Scientist: The target is large ribosomal subunit protein uL24 from a Chloroflexota bacterium: MSNKMKLNDNVWVIAGKDIGKKGQIISIDLNKNKALVSGVNIIKRHQAPRSQSDPGGIIEKEAFIHCSNLKVICPSCDSPTRVGFRLLNDGKRARYCKIQKCNEVID

The starting design is a 79-residue minibinder: GEEEKEKIKNEIIKVLEKIIEYHDDEDKERKKKMLERIKKERDLEKIKELISKIMKADADELVDLHVKLLELVNELFNQ

The predicted pose of the binder on its target:
């Protein structure tokens, strides 16, 4: 399984109800290929009372978005890109921007 | 206002036309039909759905057009 997206990546929503929005990944479920993106796909949820000081109510929180609806925003060219992998000089793998005019390492 | 949103929608349509015409693939006619539906559609959520289908079916080329499209979509639907 490839690690194309990582925590704290900036992403652009390219499809779905939140198309056009940008945000930072705050959680990733690699097995289901879904991510939570800050400020994106906000849902309202009833939260049961937890204590007298936390009576619950309606809260807003991010819901998972399938990663196929997201692209990483390359920090070098600020464009939405699919990431590739290449070996660095020290033998470690790094993500890189597949946009030909950029082609920079993302990590 | 409504006049500004219509101008943004027209810009989206122009960008989509360029994206669709760039590739001469077997999906081109289906994408053109979706674009014609977008032109007539008034329900913003249905327009968003049609744009999403075109974007997911498209190749990773045309980065500048895709950026322009996403910026216009954000302005129309999320501002």
């Amino acid at each position: 399984m490839s690690n194309k997206m990582k925590l704290n990546d900036n992403v652009w929503v390219i499809a779905g109800k939140d198309i056009g929005k940008k945000g930072q990944i705050i959680s990733i479920d690699l097995n289901k290929n879904k991510a939570l993106v800050s400020g994106v796909n906000i849902i309202k949820r009833h939260q049961a009372p937890r204590s007298q000081s936390d009576p619950g109510g309606i809260i807003e929180k991010e819901a998972f978005i399938h990663c196929s609806n997201l692209k990483v925003i390359c920090p070098s060219c600020d464009s939405p890109t699919r990431v590739g992998f290449r070996l660095l000089n020290d033998g470690k793998r790094a993500r890189y921007c597949k946009i030909q005019k950029c082609n920079e390492v993302i990590d | 206002g409504e006049e500004e949103k219509e101008k943004i929608k027209n810009e989206i349509i122009k960008v989509l036309e360029k994206i669709i015409e760039y590739h001469d693939d077997e999906d081109k006619e289906r994408k053109k039909k979706m674009l014609e539906r977008i032109k007539k559609e008034r329900d913003l959520e249905k327009i968003k759905e049609l744009i999403s289908k075109i974007m997911k079916a498209d190749a990773d080329e045309l980065v500048d057009l895709h950026v322009k499209l996403l910026e216009l979509v954000n302005e129309l639907f999320n501002q």

How does it sit on the target?

Colleague: The structures and the changes in binding all come from prediction, not measurement. On binder helix 4, V67, L70 and E71 gather around target W12. Binder L70 also reaches target I14 and, with V73, target I19, while binder N74 and N78 meet target residues I19 to K21. On helix 3, binder K48, S52 and K56 follow the target loop from A15 to I19, and K56 hydrogen-bonds to target S68 and N69. Between the helices, binder D60 forms salt bridges with target K71 and R82.

Scientist: Take that as the working design. Does mutating the binder with H66E+V67I weaken binding?

Colleague: Yes, predicted binding is far weaker. Binder H66 has no steady contact, while V67 rests on target W12 and P80. The variant adds a negative charge and a larger side chain, but yields no reliable bound structure, so neither mutation can be singled out.

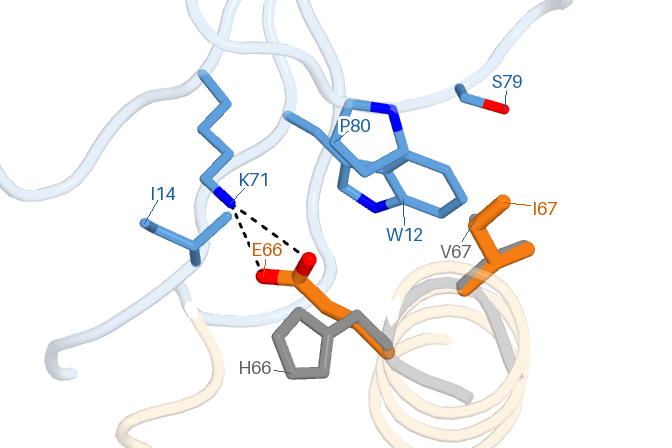
Binder H66E+V67I near target W12 and P80, with old side chains gray, new ones orange and target residues blue. In every panel, a dashed line is a polar contact in that particular model; the description keeps to bonds found in a majority of the models.

Scientist: Does L70I+N74S cost us anything in binding?

Colleague: Yes, much of the predicted binding is lost. Binder L70 nestles among target W12, I14 and I19, and binder N74 lies against target G20. Isoleucine branches closer to the backbone and serine is shorter, so either might spoil the fit, though the variant's placement is too uncertain to tell.

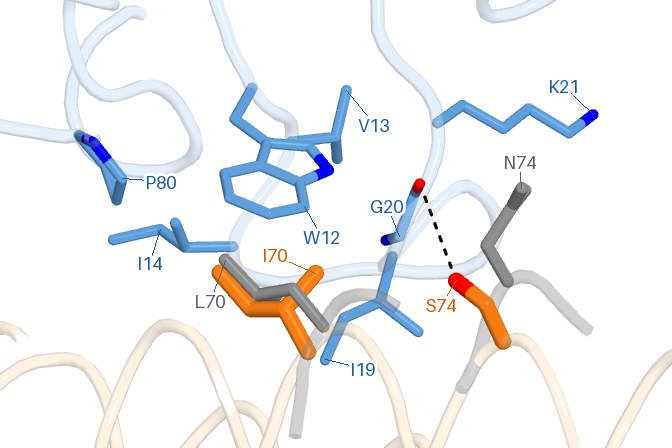
Binder L70I+N74S with target W12, I14, I19 and G20.

Scientist: Suppose I claim K48Y binds better than the working design. Do you agree?

Colleague: I disagree; it is predicted to bind far worse. Binder K48 lies along target K17 and I19 and hydrogen-bonds to the K17 backbone. With tyrosine, no dependable arrangement emerges. A rigid ring may be unable to follow the flexible lysine's path to that loop.

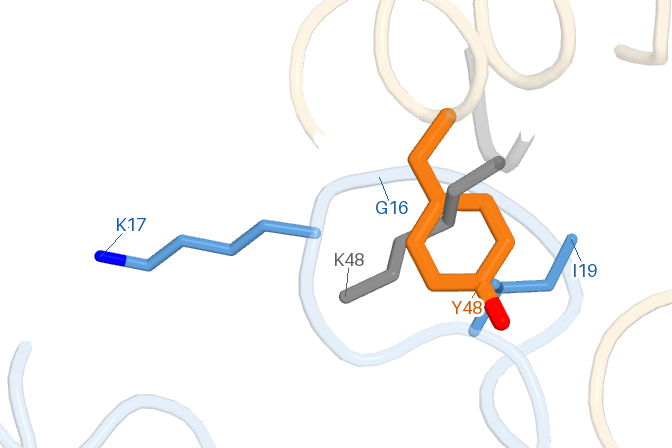
Binder K48Y beside target G16, K17 and I19.

Scientist: How does V63A alter the interaction?

Colleague: It leaves the modelled strength about the same. Alanine still touches target I99, as valine does. Binder D64 gains a salt bridge to target K101, and binder V67 shifts from target P80 to S79. Valine's extra bulk seems dispensable, but with no gain, the working design keeps it.

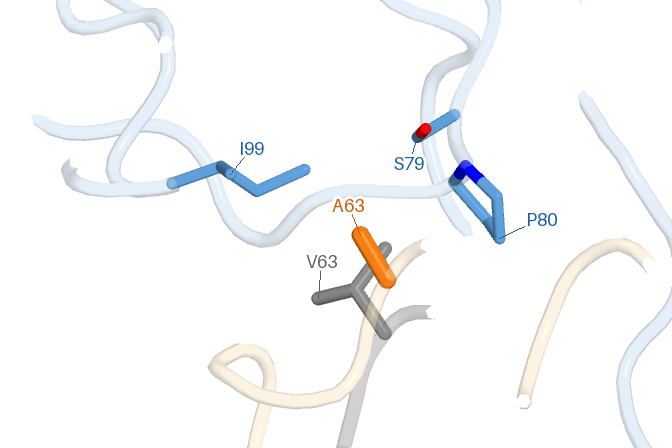
Binder V63A near target S79, P80 and I99.

Scientist: Does K48R show enhanced affinity over the working design?

Colleague: No, predicted affinity is greatly diminished. Arginine preserves the positive charge, the hydrogen bond to the target K17 backbone and the contacts with target K17 and I19. Binder L70 does lose touch with target I19, but that hardly explains so large a drop.

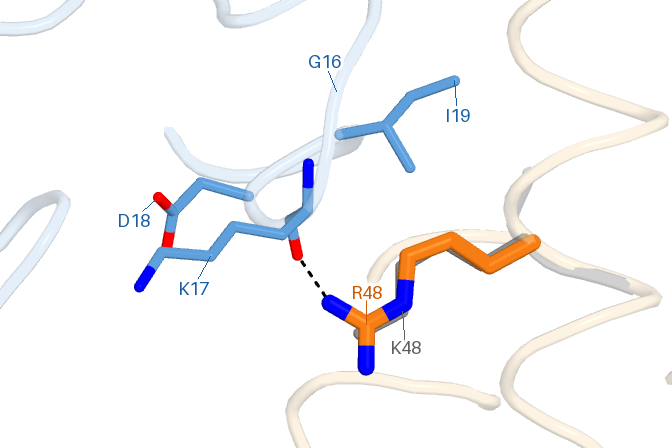
Binder K48R with target residues G16 through I19.

Scientist: Does E71Q weaken binding?

Colleague: No, predicted binding looks unaffected. Glutamine leans on target W12 just as glutamate does, and binder D64 picks up a salt bridge to target K101. The two side chains are similar in shape, suggesting that this contact doesn't need the charge. The working design retains E71.

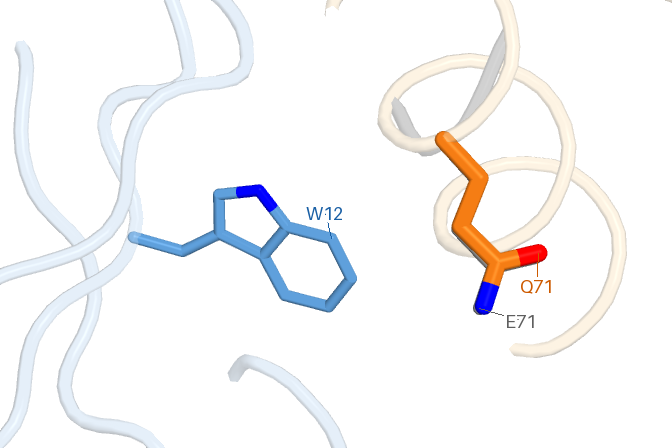
Binder E71Q beside target W12.

Scientist: Is there a binding cost to L70A?

Colleague: Yes, a heavy predicted one, and the variant has no trustworthy placement. Leucine spans target W12, I14 and I19, and alanine's lone methyl group probably leaves that hydrophobic patch poorly covered.

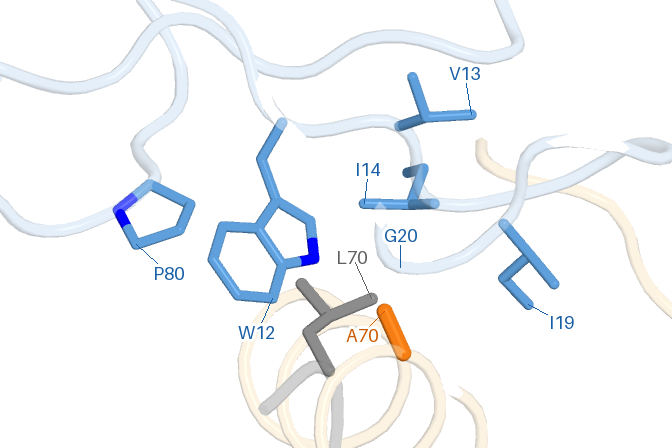
Binder L70A among target W12, I14 and I19.

Scientist: My claim is that K9M+K48R is a better binder than the working design. Agree or disagree?

Colleague: Agree, it is predicted to bind better, and it becomes the working design. Binder position 9, on helix 1, has no steady target contact before or after. Binder R48 keeps the contact and backbone hydrogen bond with target K17 but leaves target I19. Binder I51 now meets that isoleucine, and binder M55 meets target I14. Meanwhile, binder S52 loses its hydrogen bond to target G16, binder K56 its contact with target A15, and binder D60 its salt bridge to target K71.

The new hydrophobic packing may outweigh those losses. Since K48R alone fares so poorly, K9M evidently helps in its company, perhaps by changing how the binder's helices settle. Its effect alone is unknown.

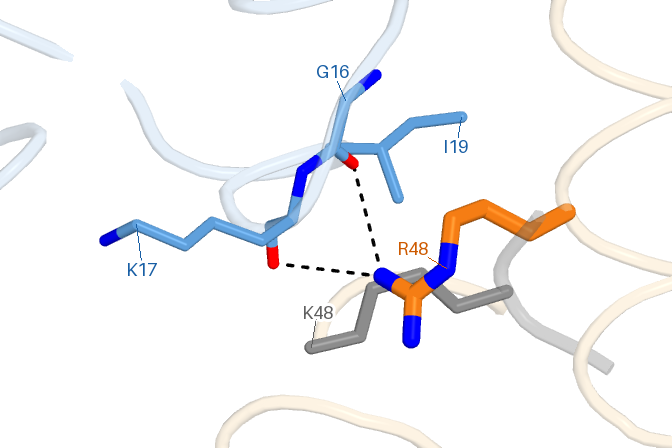
The binder's K48R mutation with target G16, K17 and I19.

Scientist: What does K56L+D60M do to the interaction?

Colleague: It greatly diminishes the predicted interaction. In the working design, binder K56 hydrogen-bonds to target N69, while binder D60 pairs with target R82 and touches I99. Hydrophobic replacements cannot supply those polar bonds, which may be the trouble, but there is no convincing complex to inspect.

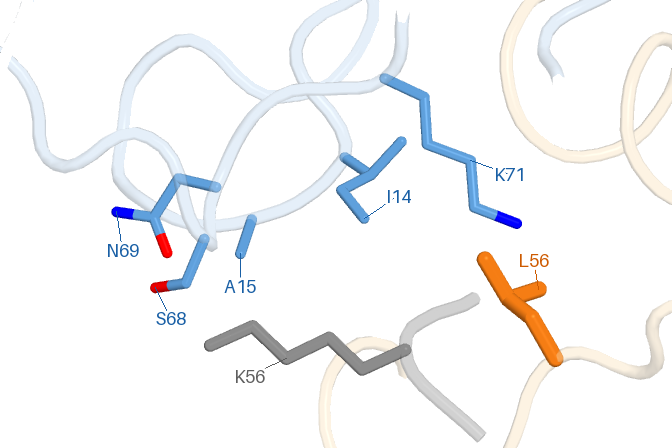
Binder K56L near target S68, N69 and K71, with the variant overlaid on the earlier design's pose.

Scientist: Does I47K have higher affinity than the working design?

Colleague: No, its computed affinity is far lower. Neither side chain steadily touches the target. Yet binder I51 and M55 lose target I19 and I14, while binder R48, S52 and K56 recover contacts resembling the starting ones. A charge in place of isoleucine may disturb the packing of helix 3 within the binder, changing the interface indirectly.

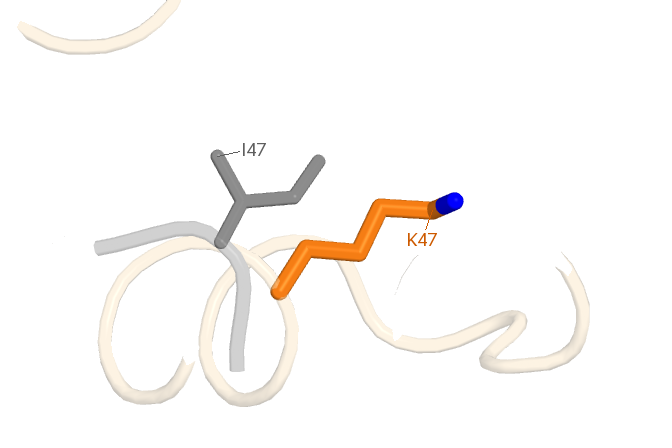
Binder I47K, with the old binder overlaid on the new pose and no target residue near enough to draw.

Scientist: Does V67F weaken binding?

Colleague: Yes, it is predicted to. Phenylalanine keeps target W12 but trades target P80 for S79. Binder L70 picks up that proline and binder K56 gains target A15, apparently without compensating. The ring may be too large to sit where valine does.

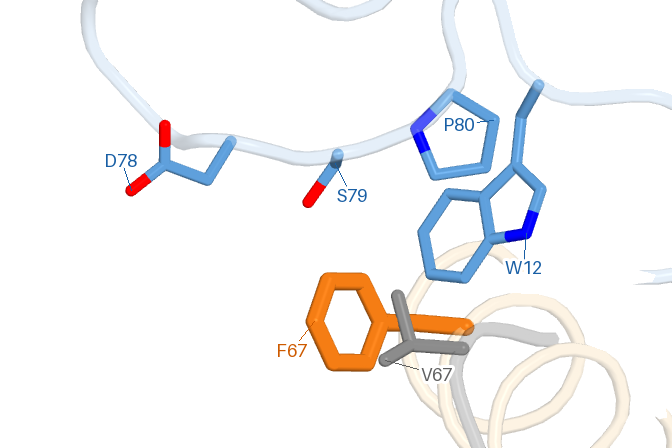
Binder V67F with target W12, S79 and P80.

Scientist: Does V67I cost us anything?

Colleague: No cost; predicted binding holds. Isoleucine keeps target W12 and P80 and adds S79 without a clear benefit, so the working design stays with valine. This suggests the earlier H66E+V67I loss comes from H66E or the combination, although the surrounding design differs.

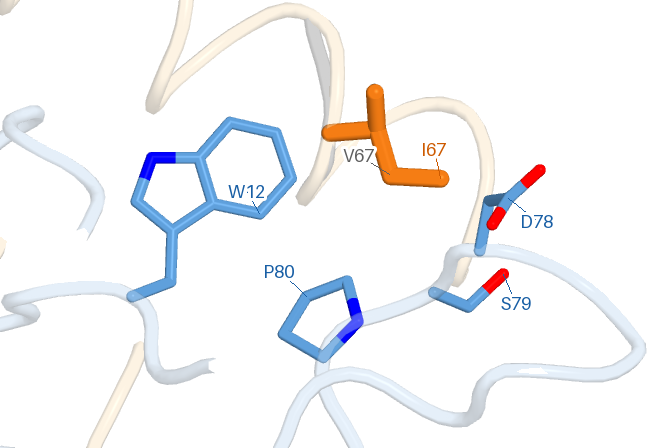
Binder V67I with target W12, S79 and P80.

Scientist: Say L70I+V73I binds better than the working design. Would you agree?

Colleague: No, it is expected to bind worse. Binder I70 keeps target W12 and I14 and adds I19 and G20, while binder position 73 stays on target I19. Binder R48 also reaches target I19, and the backbone of binder A57 bonds to target K71, but binder K56 loses its bond to target N69. These contacts don't readily explain the decline. Isoleucine may fit awkwardly at either position.

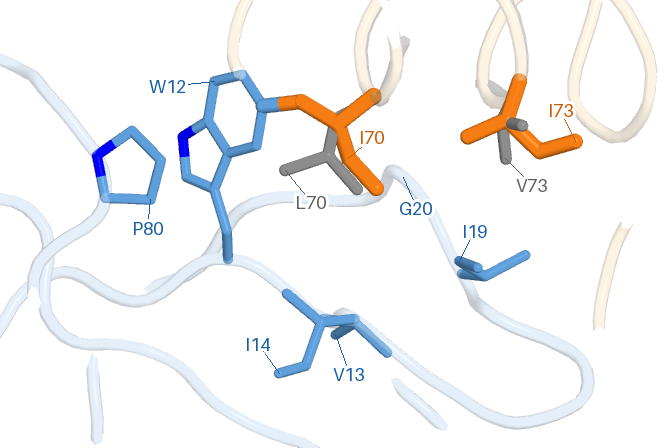
Binder L70I+V73I among target W12, I14, I19 and G20.

Scientist: Tell me how S52H+K56V changes the interaction.

Colleague: The modelled interaction is much weaker, with no well-defined binding position. Binder S52 sits against target A15, where histidine could be crowded, and valine cannot replace the hydrogen bond from binder K56 to target N69. Either or both could be responsible.

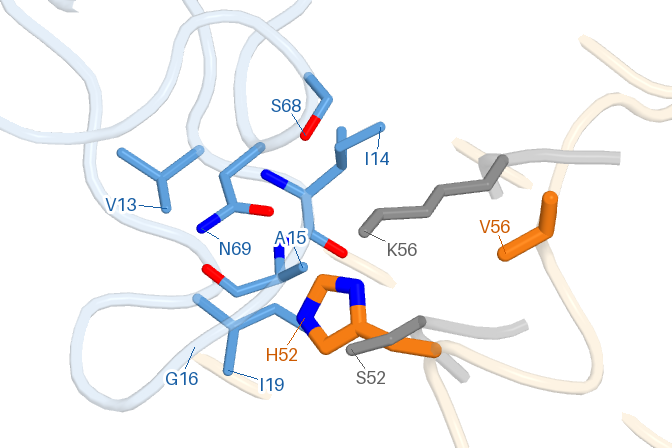
Binder S52H+K56V near target A15, G16 and N69, with the variant overlaid on the earlier design's pose.

Scientist: Is affinity enhanced with V67L?

Colleague: No, it is diminished in the prediction. Leucine keeps target W12 but gives up target P80, which binder L70 touches instead. Phenylalanine does likewise, whereas valine and isoleucine hold both. Branching next to the backbone therefore seems to suit this spot.

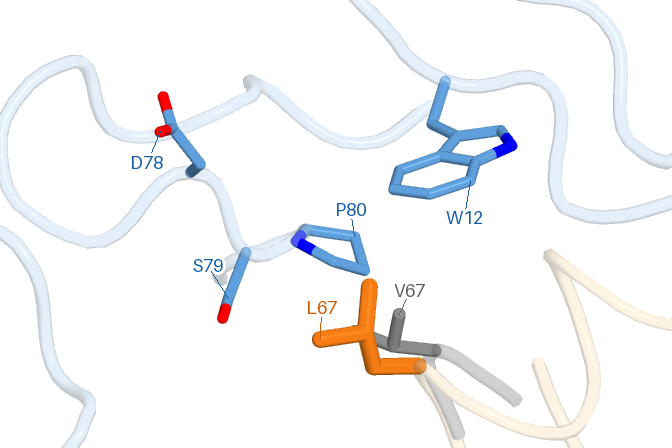
Binder V67L with target W12, S79 and P80.

Scientist: Does D60K+F77Y weaken binding?

Colleague: No, computed binding is about the same, and the working design is unchanged. Binder position 60 loses its salt bridge to target R82 and its contact with I99, while either ring at binder position 77 only grazes target I19. Binder R48 gains target I19 but loses its hydrogen bond to target K17, and binder L70 gains target P80. The salt bridge seems dispensable, unless the other changes mask its loss.

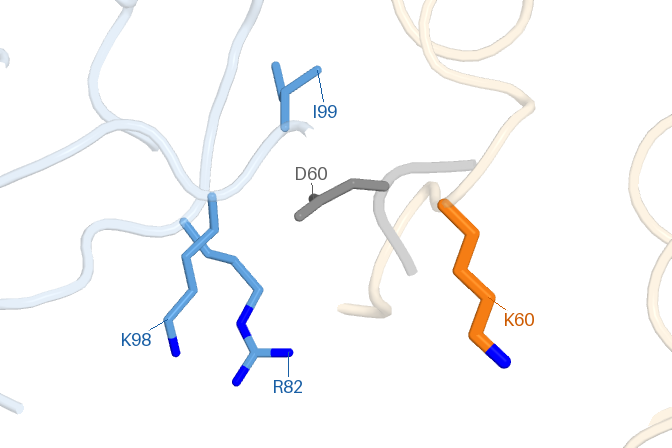
Binder D60K near target R82, K98 and I99.

Scientist: Does V73A cost us any binding?

Colleague: No, it gains predicted binding and becomes the working design. Alanine still touches target I19, and binder F77 now settles against that residue too. Binder L70 gains target P80, and the backbone of binder A57 hydrogen-bonds to target K71, while binder K56 loses its bond to target N69. The smaller side chain plausibly lets helix 4 seat more snugly.

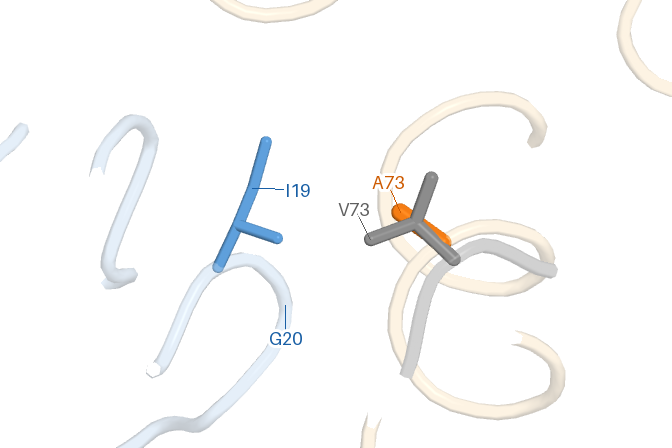
Binder V73A beside target I19 and G20.

Scientist: Which design is best overall?

Colleague: The one carrying K9M+K48R+V73A, predicted to bind far better than the start and with a confidently modelled interface: GEEEKEKIMNEIIKVLEKIIEYHDDEDKERKKKMLERIKKERDLEKIRELISKIMKADADELVDLHVKLLELANELFNQ

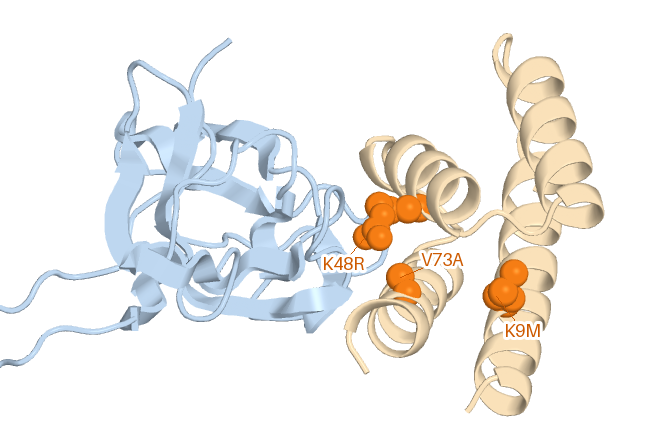
The whole final complex, with the target pale blue, the binder pale orange and the K9M+K48R+V73A side chains as orange spheres.

Scientist: So what does this target want from a binder?

Colleague: The predictions favor closely fitted hydrophobic cover over target W12, I14, I19 and P80. On the binder, that means valine or isoleucine at 67, leucine at 70 and a small alanine at 73, with I51, M55 and F77 completing the patch. Around it, binder R48, S52 and N78 hydrogen-bond to the target backbone at G16, I14 and I19, though arginine at 48 is favored only alongside M9. Binder D58 and D64 pair with target R82 and K101 in the final model, but no mutation tests their worth. Binder position 63 tolerates alanine, and 71 glutamine.

The predictions argue against binder alanine at 70, leucine or phenylalanine at 67, tyrosine at 48 and lysine at 47, even though 47 has no steady target contact. Isoleucine at 70 and hydrophobic residues at 56 also look unfavorable, but that evidence comes only from paired mutations.